User: The target is UPF0178 protein CJA_1978 from Cellvibrio japonicus.

Target sequence: MPIWVDADACPKPVKEILFRAAHQRQILLTLVANQYIAVPASPFIKSLQVSSGFDVADNHIVASLVAGDLVITADIPLAADAIAKGAAVINPRGQEYTKDSIGARLNMRDFMETMRSSGVVMQDGPPPFSQQDRQSFANALDRWIARQRKI

Starting minibinder: SEEREREEREAEARKLLAEMIEAFGEMLDGLAKMTKPGTKAAKLLKEVQKEFKKFVKKNKKAENEKELKEAIEMGAEVRALILQLLREVRAQ

Expert: Every structure and binding effect here is a computed prediction, not a measurement.

User: Could the binder edits E65→A and I72→V weaken the interaction with the target?

Expert: Yes, they are predicted to weaken it, so the starting design remains the baseline. Both sit in helix 3. A65 removes a negative charge near the target's D100, which might seem helpful, but the binder's K69 also loses its salt bridge and packing with D100. Position 72 only grazes target A104 with either side chain. The lost bridge may explain the decline, though neither edit can be singled out.

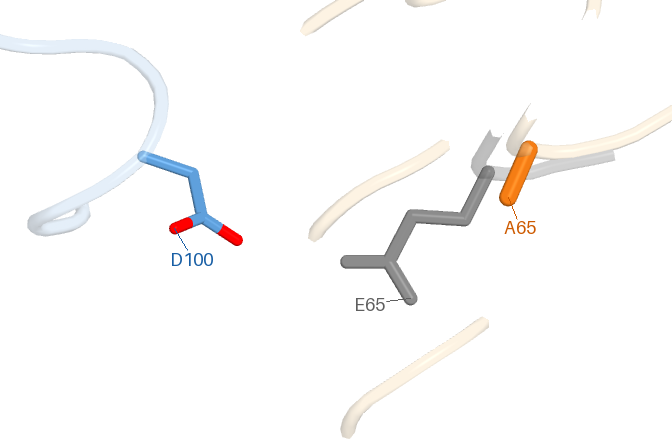
E65→A beside target D100, with the old side chain in gray, the new one in orange and the target residue in blue. Only one of the repeated predictions is pictured each time, with dashes for its possible hydrogen bonds; the text counts only contacts that most of the models share.

User: Does the K15→F design retain, exceed or fall short of the baseline's binding?

Expert: It falls far short in the prediction. In helix 1, K15 hydrogen-bonds to target Q95. Phenylalanine rests against target Q95 and R105, but its ring cannot make that bond. The binder's E12 also trades its hydrogen bond to Q95 for bonds to target T98. This polar patch probably suits a hydrogen-bonding side chain better than a bulky nonpolar one.

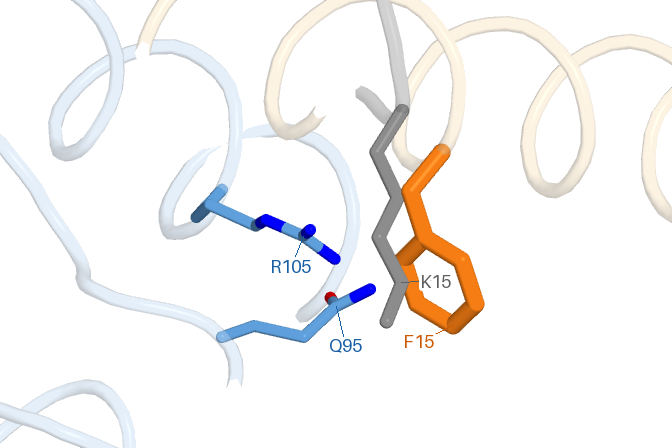
K15→F with target Q95 and R105.

User: Does E65→H improve binding, or is it a liability?

Expert: Neither; it is predicted to be neutral, and the baseline keeps E65. Histidine replaces the like-charge pairing with a hydrogen bond and packing against target D100, while the binder's K69 stops packing there. Neither design that removes this negative charge comes out ahead, which suggests the repulsion costs little.

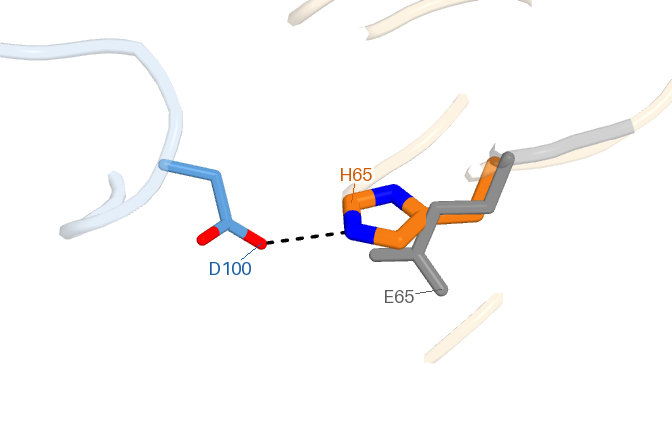
E65→H with target D100.

User: Classify the effect of E12→W with L83→M on binding as increased, decreased or unchanged.

Expert: Predicted binding is sharply decreased. E12, in helix 1, hydrogen-bonds to target Q95 and S101 and forms a salt bridge with R105. Tryptophan keeps only packing against S101, and the binder's K15 and K69 lose their polar links too. In helix 3, M83 touches target F111 and T114 just as leucine does. The contacts therefore point to position 12, although the edits are not separated.

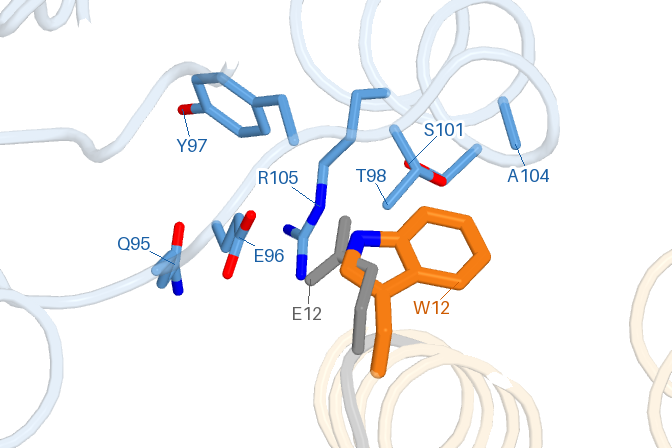
E12→W with target residues including Q95, T98, S101 and R105.

User: Could R4→E with K15→S weaken the interaction?

Expert: Unlikely; the pair is expected to strengthen it, and this design becomes the baseline. Near the start of helix 1, R4 only brushes target A146 and R147, whereas the oppositely charged E4 forms a salt bridge with target K150. S15 hydrogen-bonds to target R105, where lysine bonds to Q95, and the binder's E12 gains packing against target Y97. Either edit could contribute.

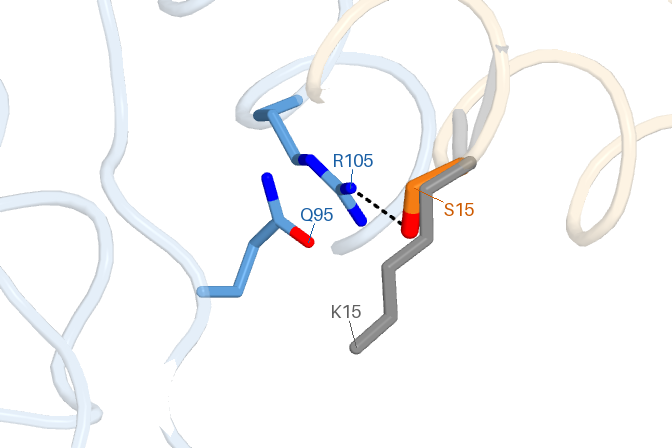
K15→S with target Q95 and R105.

User: Determine whether E26→M with L31→I retains, exceeds or falls short of the baseline's binding.

Expert: It retains it in the model, and neither edit is carried forward. These helix 1 positions face a target loop, with E26 against V121 and L31 against V120. Both replacements make only glancing contact with those valines, so close packing at these two spots appears to matter little.

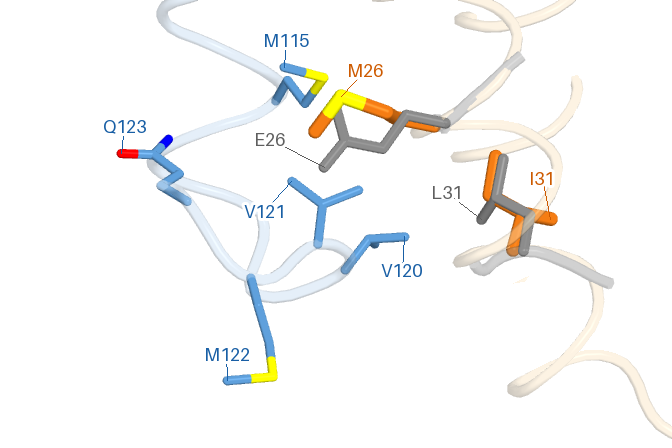
E26→M and L31→I with target residues including M115, V120 and V121.

User: Does E26→W with M34→V improve binding, or is the pair a liability?

Expert: It is a predicted liability. W26 lies against target Q123 instead of V121. Farther along helix 1, the shorter V34 loses methionine's contact with target V120 and finds no steady replacement. Too much bulk at 26, too little reach at 34, or both could be responsible.

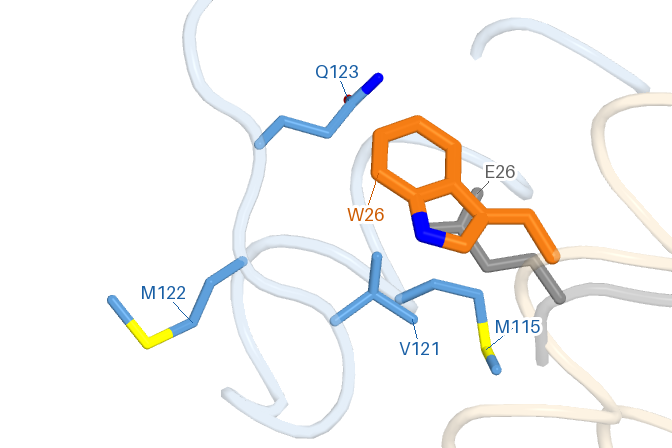
E26→W with target M115, V121, M122 and Q123.

User: Is binding increased, decreased or unchanged by F24→L with R79→I?

Expert: Decreased, according to the prediction. F24 in helix 1 covers target M108 and F111, while leucine reaches only F111. In helix 3, I79 keeps arginine's contact with F111 but exchanges target N107 for M108. The binder's E12 also shifts a hydrogen bond from target Q95 to T98. Isoleucine's new contact may not make up for the missing aromatic ring, but the loss cannot be assigned to one edit.

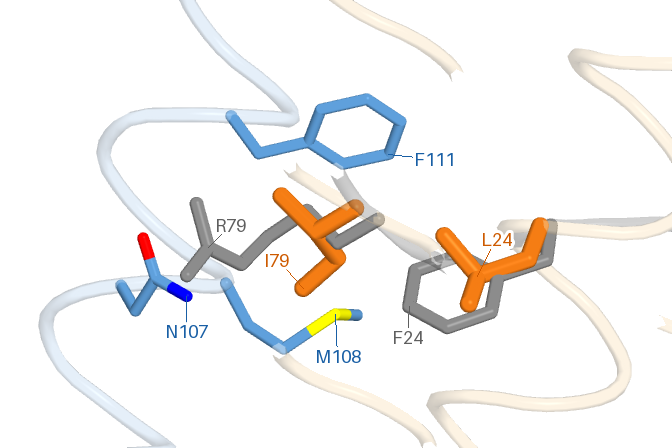
R79→I and F24→L with target N107, M108 and F111.

User: Could E8→I weaken the interaction?

Expert: Unlikely; modelled binding is stronger, and I8 joins the baseline. E8, in helix 1, forms a salt bridge with target R143 but also sits near the negatively charged target E96. Isoleucine gives up the bridge and packs against E96. Relief from repulsion, together with the new packing, plausibly outweighs the lost attraction.

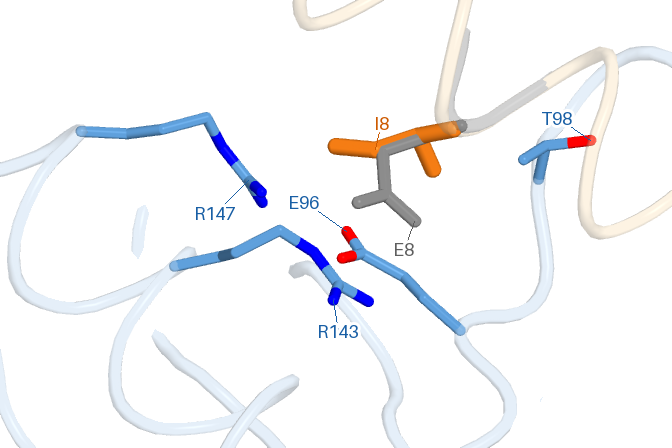
E8→I with target E96, T98, R143 and R147.

User: Does L16→Y retain, exceed or fall short of the baseline's binding?

Expert: Its computed binding falls far short. L16, in helix 1, sits against target A104 and R105. Tyrosine keeps both, reaches target M108 and hydrogen-bonds to the A104 backbone. Elsewhere, the binder's M27 and I82 gain contacts, while R9, R79 and L83 lose theirs with target T98, N107 and T114, respectively. The local contacts do not explain so large a drop; the bigger ring may be shifting how the helices sit.

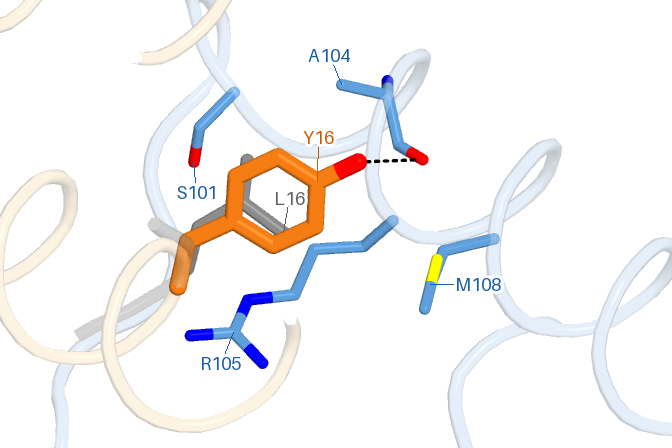
L16→Y with target S101, A104, R105 and M108.

User: Is I8→K with E26→W an improvement or a liability?

Expert: A serious liability for predicted binding. K8 forms a salt bridge with target E96 but brings a positive charge close to target R147. W26 again moves from target V121 to Q123, and the binder's M27 loses touch with target V120. Position 8 seems awkward for either charge, since each meets a like charge. However, W26 appears in both this design and another that fares worse, so it may share the blame.

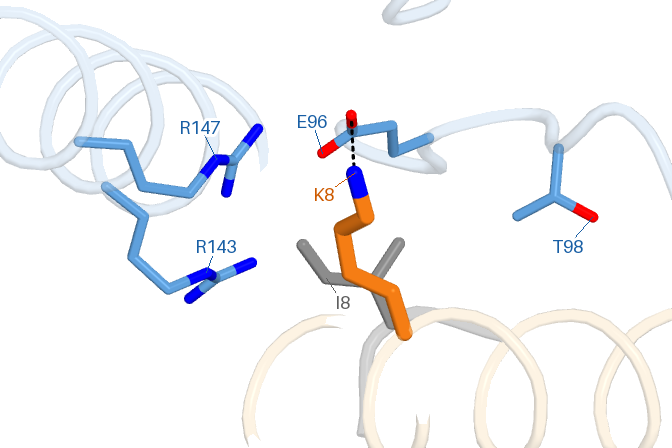
I8→K with target E96, T98, R143 and R147.

User: Classify the effect of E12→D with I82→G as increased, decreased or unchanged binding.

Expert: Increased, by prediction, and both edits enter the baseline. The shorter D12 keeps the salt bridge with target R105 and adds a backbone hydrogen bond to it. It also bonds to the side chain and backbone of target T98, in place of Q95 and S101.

In helix 3, G82 gives up packing against target F111 and only skims M115. Nearby, the binder's R79 and L86 gain contact with target M108 and M115, respectively, and its R90 hydrogen-bonds to target S118. Glycine usually destabilizes a helix, but removing bulk may let this one settle differently. Each edit's share is unknown.

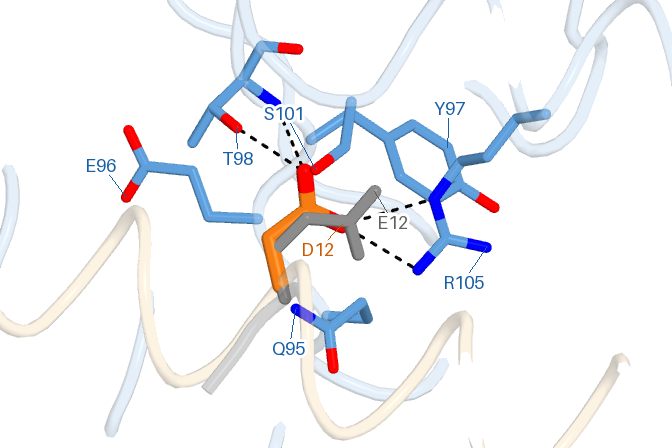
E12→D with target residues including Y97, T98, S101 and R105.

User: Could L86→K weaken the interaction?

Expert: Unlikely; it is expected to stay similar, and the baseline keeps L86. Lysine's long carbon chain preserves this helix 3 position's packing against target M115 and S118 and adds T114. It also hydrogen-bonds to S118, but the binder's R90 loses its own bond there, so the changes may cancel.

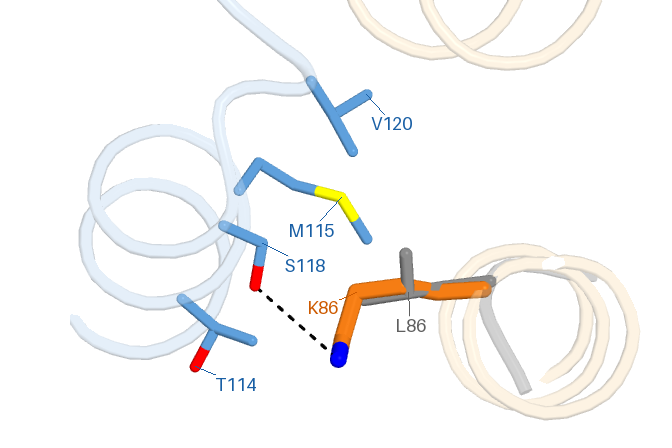
L86→K with target T114, M115, S118 and V120.

User: Determine whether L83→V retains, exceeds or falls short of the baseline's binding.

Expert: It is predicted to retain it, and L83 stays. From helix 3, the smaller valine still reaches target F111, suggesting that this contact does not need leucine's full length.

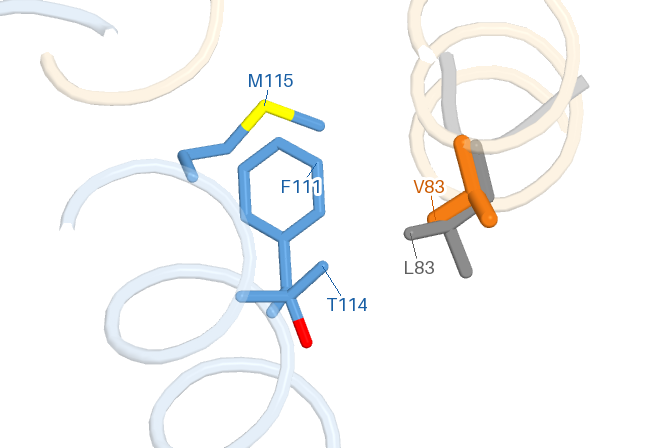
L83→V with target F111, T114 and M115.

User: Does S15→K improve binding, or is it a liability?

Expert: Neither; the modelled effect is neutral, so S15 stays. In this baseline, serine hydrogen-bonds to target Q95 and R105, while lysine only leans against Q95. Those bonds therefore seem dispensable here. This hints that R4→E drives the earlier paired gain, although the neighbouring residues now differ. It also suggests that the trouble with F15 goes beyond a missing hydrogen bond.

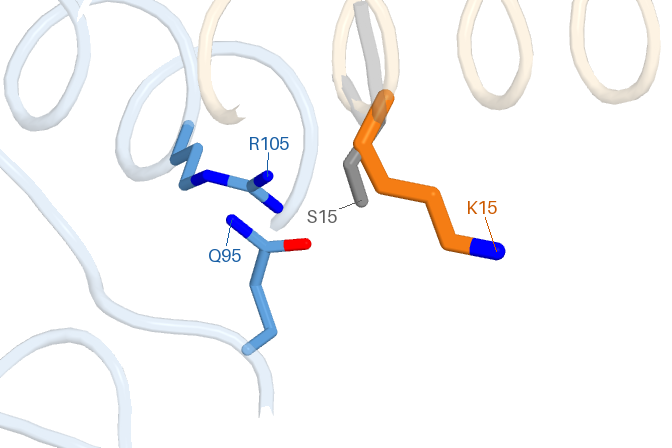
S15→K with target Q95 and R105.

User: Which design is best overall, and what does this target want from a binder?

Expert: The best carries R4→E, E8→I, E12→D, K15→S and I82→G. Its predicted binding is far better than the starting design's, and its interface is modelled with confidence.

Final sequence: SEEEEREIREADARSLLAEMIEAFGEMLDGLAKMTKPGTKAAKLLKEVQKEFKKFVKKNKKAENEKELKEAIEMGAEVRALGLQLLREVRAQ

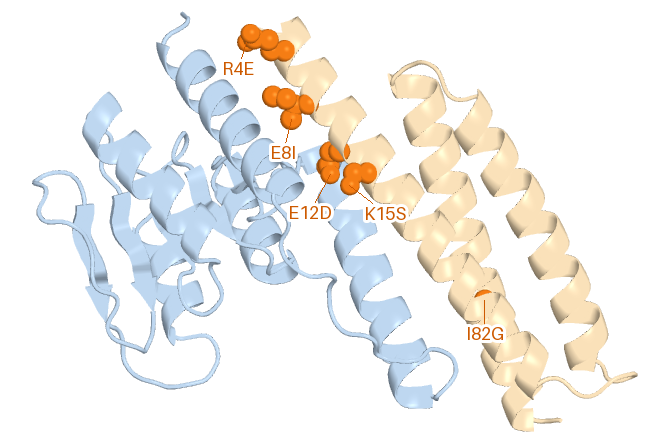
The whole final complex, with the target in pale blue, the binder in pale orange and side chains that differ from the start as orange spheres.

Along the first half of helix 1, the predictions favor side chains matched to the target's mixed charges. That means a short acid at binder position 12 for target T98 and R105, an uncharged isoleucine at 8 against target E96 and R147, and probably an acid at 4 for target K150. Position 15 accepts serine or lysine, and 16 favors leucine over tyrosine. The binder's E19 also pairs with target R105, and its R9 and K69 with target D100, though no design varies them.

The target's hydrophobic stretch of M108, F111, M115 and V120 is covered by the binder's M20, F24, M27, L31 and M34, along with R79, L83 and L86 from helix 3. Here the predictions tolerate isoleucine at 31, valine at 83 and lysine at 86, and they favor glycine at 82 when it accompanies D12.

They argue against phenylalanine at 15 and tyrosine at 16. From paired edits, and so with less certainty, they also disfavor tryptophan at 12 or 26, lysine at 8, trimming F24 and R79 or E65 and I72 together, and shortening M34. Every design that introduces phenylalanine, tyrosine or tryptophan is predicted to bind worse, so this surface seems to reward modest size and well-placed charge more than added bulk.